# Side-chain edits to a minibinder against RecO

The target is the DNA repair protein RecO from Streptococcus.

Target sequence: MQKTLELMEQGLDYEVLTNIFEIQILSRFGVSLNFHECRFCHRVGLPFDFSFTYSGVLCPEHYDKDERRSHLEPNIPYLLDQFQAVQFSELETISLKSELKKQLRKVIDQIYEEYVGIHLKSKKFIDSLGDWGEILKNKESK

Starting binder sequence: SNEELELYAEALYYVLRVFFGPNADIEVEIDDDDNIIGYVYDYDTGDFYRFEFDSDGDSSLERRQ

Predicted complex (target, then binder):
Amino acid sequence: MQKTLELMEQGLDYEVLTNIFEIQILSRFGVSLNFHECRFCHRVGLPFDFSFTYSGVLCPEHYDKDERRSHLEPNIPYLLDQFQAVQFSELETISLKSELKKQLRKVIDQIYEEYVGIHLKSKKFIDSLGDWGEILKNKESK
Amino acid sequence: SNEELELYAEALYYVLRVFFGPNADIEVEIDDDDNIIGYVYDYDTGDFYRFEFDSDGDSSLERRQ
């Protein structure tokens, strides 16, 4: 009960919710990315980096398989893995540092550019949520 | 697809809950034309909103008194 009230009153950052949506809808575009286990050795729970070439994550022993790997802070592939698996109804309050949110925005944009290209419907949806957020910030005006 | 629309509608509901907080009625539904439509009644301000996302992703949010 207390955690539920904190989530609703504090709210998840809507930017984090849009990132989760962006990751989860990828399968509807025919994009299957593996954030959970190393592409080459299938080990889990390691400091991964993302490889666009291999559409998945690389563990430290296999970073050298892709000279053009993303060089992400390992928290970023970890968060992408969590976003892929989570259900919205089960979310708890998540506080992300602005540096992590910037990195998420950047890598998700790159994922869309590389694998999806232009998908106007989902882009319009995300843009609309941002626009609505700005409109609603002014709801206390007279 | 139906599953795609359900993901849009689910994401929208939770984003609206973040925007409006716990003291609001939020209804989100998918109509027969694959539009996502609904309303928010904000008990904190007394404001009423109608919203729509059509099948092409065009949207509206309309505040009503």

All structures and binding outcomes described here are computed, not measured.

1. Y14T and V15M alter the binder's helix, where Y14 rests against target F88 and S89, and V15 against target L17 and L129. Adding these edits should make predicted binding much weaker than that of the starting design, which remains the parent sequence. The variant cannot be placed reliably on the target. Threonine may be too short to replace the aromatic ring, or methionine too long for the valine's space.

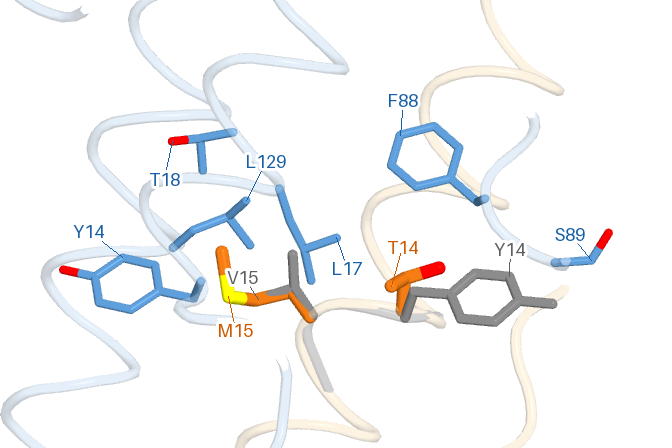
V15M and Y14T overlaid on the parent pose, with old side chains gray, new ones orange, and target residues, including L17, F88, S89 and L129, blue. Throughout, dashed lines are the polar contacts of just the one model drawn; the text goes by what most predictions agree on, which may be fewer bonds.

2. F51L and F53Y change the binder's third strand, whose two phenylalanines contact target W132 and F125, respectively. This variant is predicted to bind far less tightly than the parent sequence. No dependable complex emerges, perhaps because removing one ring or adding a hydroxyl to the other spoils the aromatic packing.

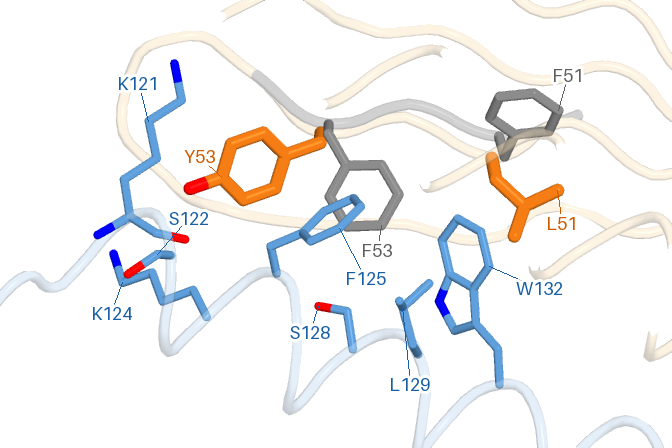
F53Y and F51L overlaid on the parent pose, near target F125 and W132.

3. L7M and Y8E in the helix accompany D47A in the third strand. Binder L7 touches target F21, Q24 and I25, while D47 has no stable partner. Binder Y8 lies against target F21, I25, K121, S122 and F125 and hydrogen bonds to the S122 backbone. With these edits, the binder likely ranks far below the parent sequence. Its position is unresolved. A charge replacing a ring in largely hydrophobic surroundings is a plausible cause, though not tested alone.

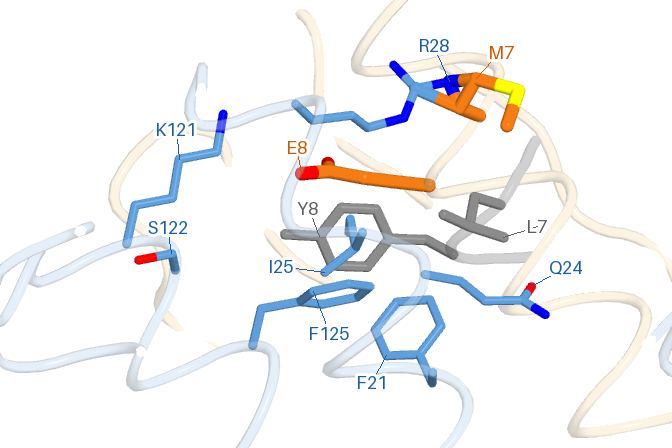
Y8E and L7M beside target F21, Q24, I25 and F125.

4. D54Q and D56Y remove two acidic side chains, in the third strand and the following loop, that only graze target K121 and K124, respectively. In the predictions, this variant seems to bind far less strongly than the parent sequence. It has no well-defined placement. The aspartates may offer the lysines an electrostatic attraction that needs little direct contact.

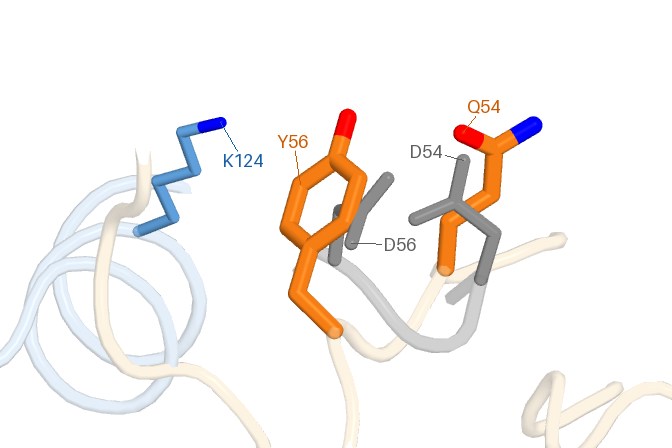
D56Y and D54Q overlaid on the parent pose, near target K124.

5. L16N replaces a helix residue with no lasting target contact, and F51W enlarges the strand residue that meets target W132. These edits should weaken predicted binding greatly. The bound arrangement is uncertain. Tryptophan may crowd the interface, or asparagine, a poor helix former, may unsettle the binder's fold.

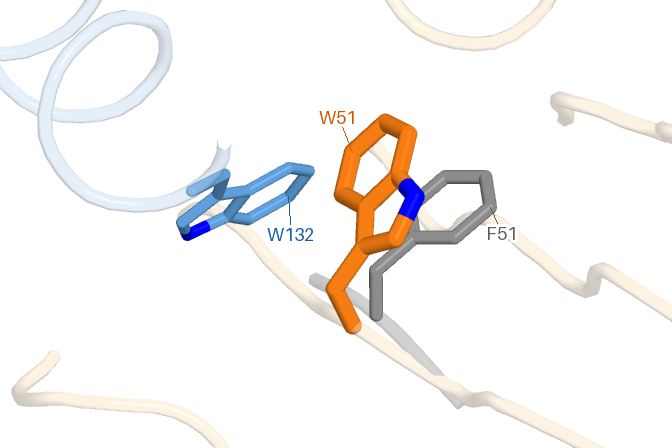
F51W overlaid on the parent pose, beside target W132.

6. G21R and S55A fall in binder loops, where G21 has no regular partner and S55 brushes target K121. The variant is predicted to bind more tightly than the parent sequence, and both edits are carried forward. Binder R21 lies against target M8 and hydrogen bonds to its backbone, A55 still only skims target K121, and binder E3 gains a salt bridge to target R28. The arginine's reach may explain the gain, but the edits are not separated.

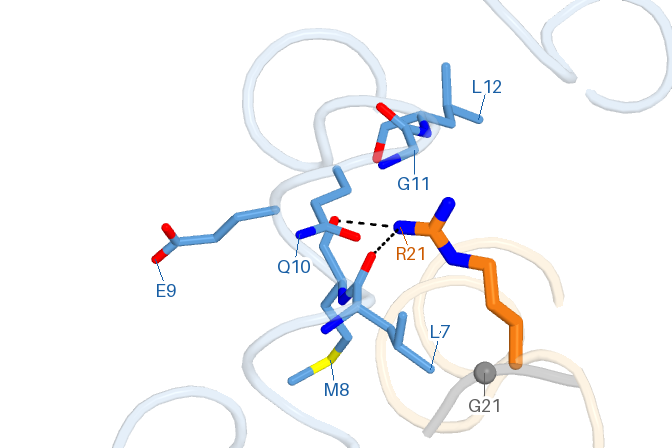
G21R beside target M8 and its neighbors from L7 to L12.

7. V18I and F20R sit near the end of the helix, where V18 contacts target L12 and F20 contacts target L136. With this pair, the binder likely falls far below the parent sequence. The modelling settles on no clear complex. Arginine is probably a poor partner for leucine, although isoleucine's extra bulk could also matter.

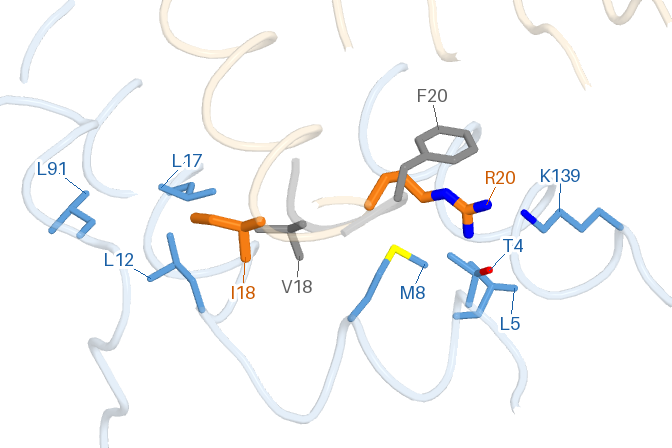
V18I and F20R overlaid on the parent pose, near target M8, L12 and K139.

8. F19V shrinks a helix residue touching target W132, G133 and L136, while F53Y modifies the strand ring lying against target K121, K124 and F125. Modelled binding appears much weaker than for the parent sequence, and no trustworthy contacts can be assigned. F53Y now features in two losses, suggesting that its hydroxyl is unwelcome, but each also removes a ring elsewhere.

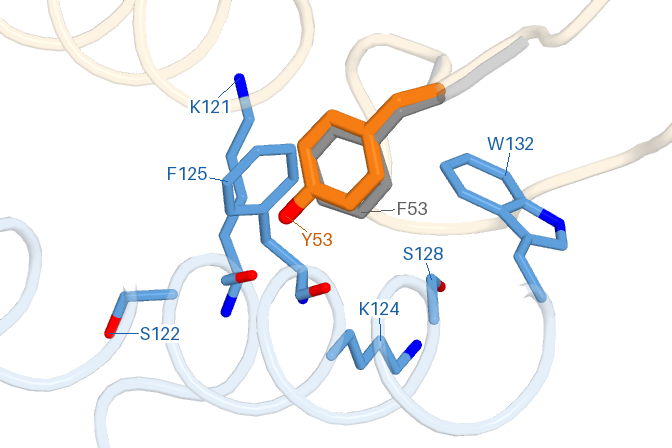
F53Y overlaid on the parent pose, near target K121, K124 and F125.

9. A11V and V18Q in the helix join I36V in the second strand. Binder A11 touches target F21 and F125, V18 touches target L12, and I36 has no consistent target contact. Adding these edits should tighten predicted binding, and all three enter the parent sequence. Binder V11 meets target F88 and F125, Q18 grazes target L7, and V36 stays uninvolved. Binder Y14 gains target L12 and L17 and binder E3 forms a backbone hydrogen bond to target R28, while some other helix contacts lapse. The helix may seat better around the larger valine, though no edit can be credited alone.

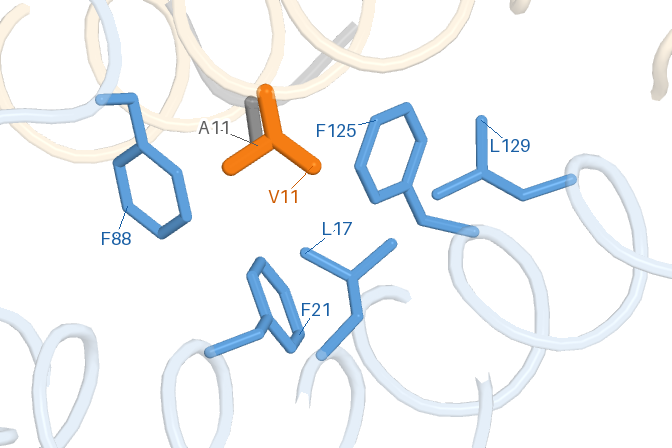
A11V among target L17, F21, F88, F125 and L129.

10. E52Y replaces a third-strand residue lightly touching target W132, and A55Y a loop residue whose backbone hydrogen bonds to target K121. The variant is expected to bind much less tightly than the parent sequence. Both tyrosines merely keep the old contacts. Binder V11 gains target F21, but binder E4, L7 and Y8 lose their packing against target R28, Q24 and I25, respectively. The added bulk may disturb the helix's seating indirectly.

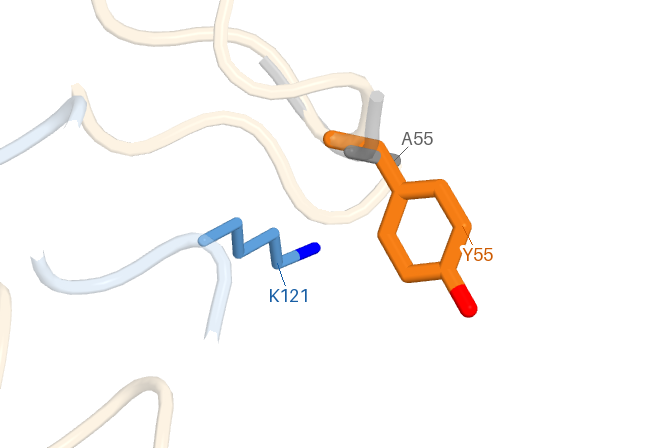
A55Y beside target K121.

11. L12M in the helix and E52D in the third strand both concern target W132, which binder L12 rests against and E52 only brushes. With these edits, the binder likely ranks far below the parent sequence. Binder M12 reaches target F125 as well as W132, and packing increases elsewhere, but hydrogen bonds from binder E3 to target R28 and binder Y8 to target S122 disappear. These mixed changes do not clearly explain so large a loss.

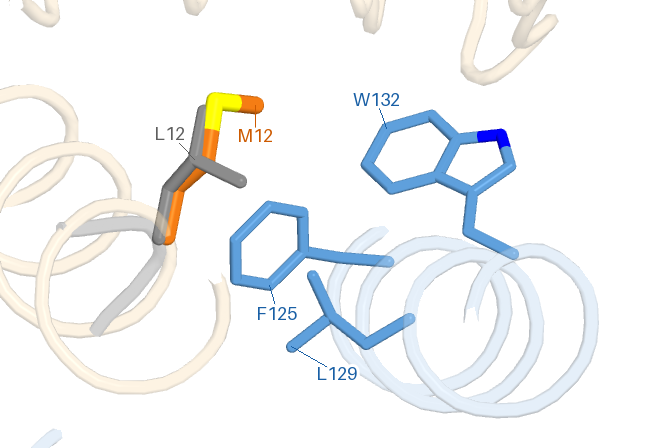
L12M among target F125, L129 and W132.

12. L12M and Y14W in the helix accompany L61F in the fourth strand. Binder L12 contacts target W132, and L61 contacts target W132 and I135. Binder Y14 sits among target L12, L17, F88 and L91 and hydrogen bonds to the target E92 backbone. The variant seems, as modelled, to bind far less strongly than the parent sequence. Binder M12 again adds target F125, W14 keeps its packing without the hydrogen bond, and F61 loses target W132. Binder E4's packing against target R28 and Y8's bond to target S122 also go. The missing tyrosine hydroxyl may contribute, as may L12M, shared with the previous trial.

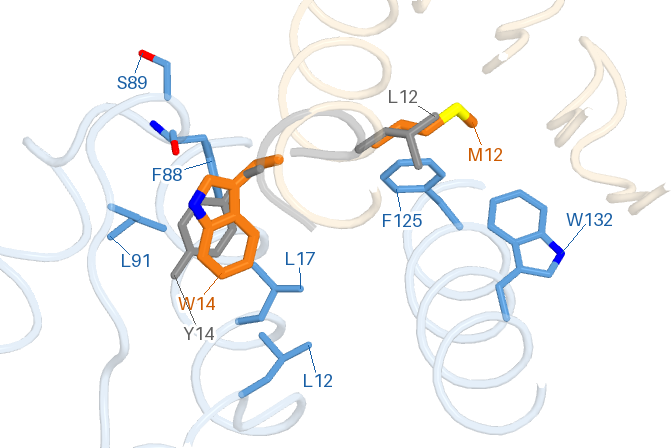
Y14W and L12M near target L12, L17, F88, L91, F125 and W132.

13. E4Q neutralizes the helix residue lying against target R28, and F51W enlarges the ring contacting target W132 and L136. These edits should make predicted binding much weaker. No reliable bound structure results. A second loss involving F51W suggests limited room there, although reduced attraction to the arginine could also be responsible.

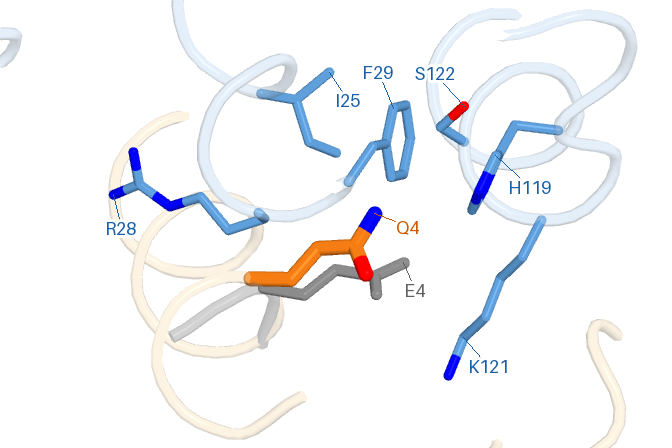
E4Q overlaid on the parent pose, near target R28 and H119.

14. L12Y, F53H and D56E alter the helix, third strand and adjoining loop. Binder L12 meets target W132, F53 meets target K121, K124 and F125, and D56 skims target K124. This variant is computed to bind far less tightly than the parent sequence, with no convincing placement. Since D56E preserves charge, tyrosine's bulk or histidine's polarity seems the likelier cause.

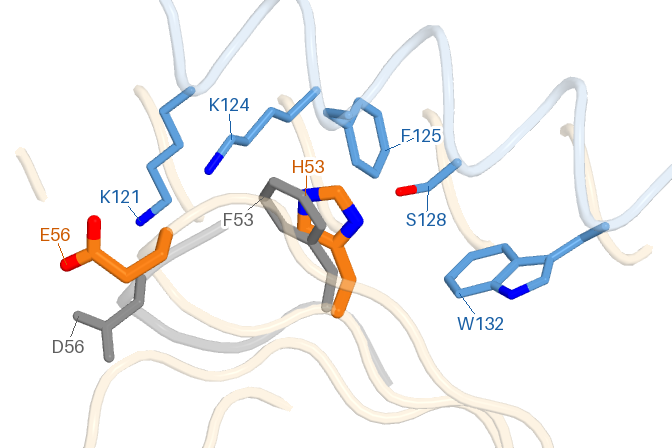
F53H and D56E overlaid on the parent pose, near target K121, K124 and F125.

15. L5A and F19W lie toward opposite ends of the helix. Binder L5 grazes target K121, while F19 now contacts target L5, M8, G133 and L136. With these edits, the binder likely ranks above the parent sequence, and both are kept. Binder A5 has no stable partner, and W19 exchanges target L5 for W132 while retaining the rest. The broader ring may fill this hydrophobic patch better, though L5A could contribute. Binder Y8 loses its hydrogen bond to target S122, so that bond appears dispensable.

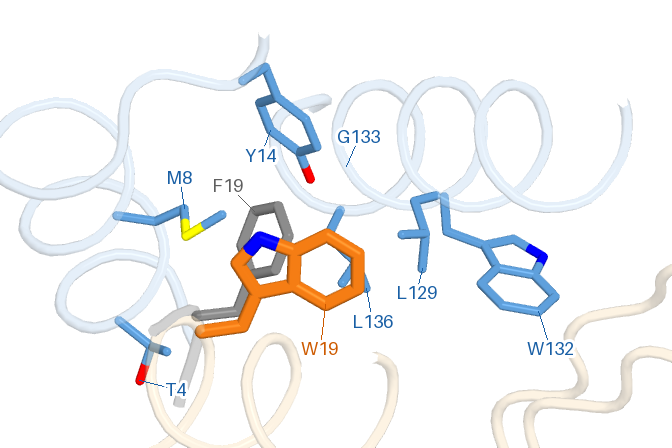
F19W among target M8, W132, G133 and L136.

16. E4D shortens a helix residue that rests against target R28 and hydrogen bonds to target H119, while L61K replaces the fourth-strand leucine touching target W132 and I135. Predicted binding appears far weaker than for the parent sequence. The binder's position is again indeterminate. Aspartate may fall short of its partners, and lysine brings charge to a hydrophobic contact.

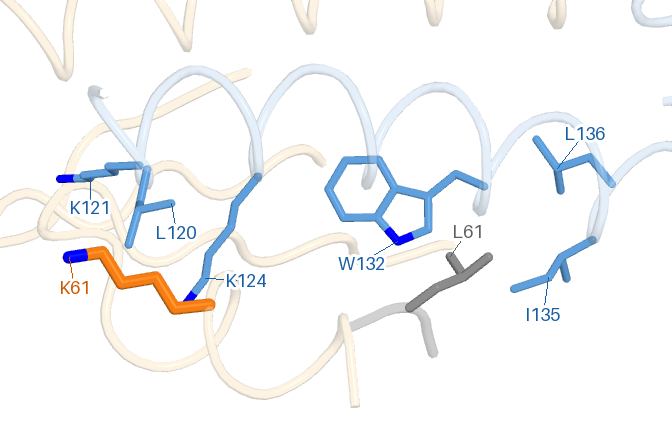
L61K overlaid on the parent pose, near target W132, I135 and L136.

17. E4D is paired with R17F, both in the helix. Binder E4 engages target R28 and H119, whereas R17 has no persistent target contact. Adding this pair should weaken predicted binding greatly. Neither new residue holds a target contact, and the binder shifts. Binder L7 loses target Q24, and Y14 loses target L91 and E92, despite gains that include a salt bridge from binder D42 to target K139. Glutamate's length may help anchor the helix, although an effect of R17F cannot be excluded.

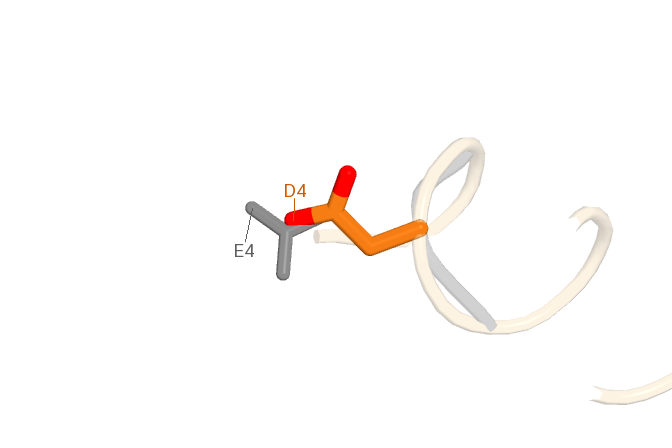
E4D with the parent binder overlaid on the variant's pose, and no target residue near enough to draw.

18. E4D and L12S shorten two helix side chains, the first contacting target R28 and H119 and the second target W132. The variant is predicted to bind far less tightly than the parent sequence, and its bound geometry remains unclear. Aspartate may again lack reach, while serine offers tryptophan little hydrophobic surface.

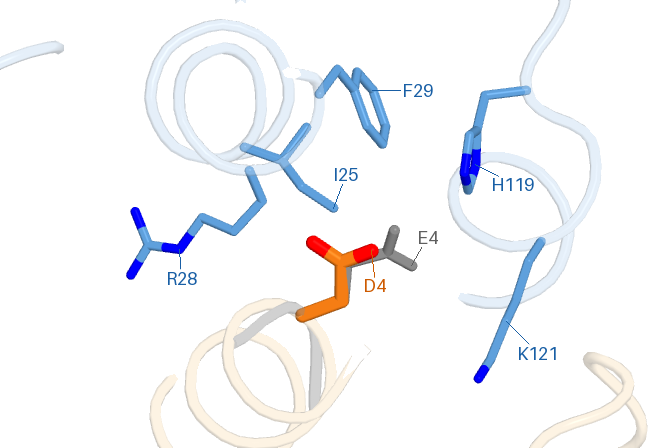
E4D overlaid on the parent pose, near target I25, R28 and H119.

The best design overall comes from trial 15 and is predicted to bind far better than the starting design, with a confidently modelled interface. It carries L5A, A11V, V18Q, F19W, G21R, I36V and S55A.

Final binder sequence: SNEEAELYAEVLYYVLRQWFRPNADIEVEIDDDDNVIGYVYDYDTGDFYRFEFDADGDSSLERRQ

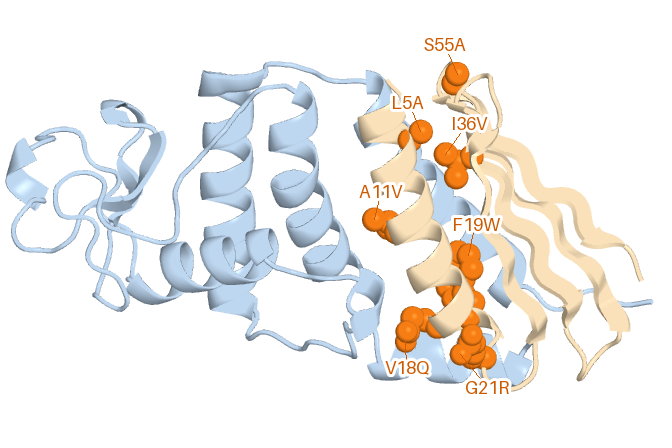
The final complex, with the target pale blue, the binder pale orange, and side chains that differ from the start as orange spheres.

The predictions favor a binder helix with a continuous hydrophobic face. Binder L7, Y8 and V11 cover the patch formed by target F21, I25, F88 and F125. Binder L12, V15, W19 and F20 continue across target L129, W132 and L136, with room for a large aromatic ring at position 19. The binder's sheet adds Y49, F51 and L61 around target W132, I135 and L136, and F53 beside target F125. Phenylalanine is the favored residue among those tried at 51 and 53, as is leucine at 12 and 61.

The favored polar groups are a glutamate at binder position 4, long enough to reach target R28 and H119, and a tyrosine at 14, bonding to the target E92 backbone. Binder S59, never edited, bonds to target S128. The aspartates at binder positions 54 and 56 seem worth keeping near the target's lysines. Binder R21 arrives with an improvement, but its contact does not persist in the final interface.

The predictions disfavor charged or polar replacements at binder positions 8, 12, 20, 53 and 61, a shorter or neutral residue at 4, and a size change at 51. Additional contacts alone do not ensure tighter predicted binding. Because every trial combines edits, each of these preferences remains an inference.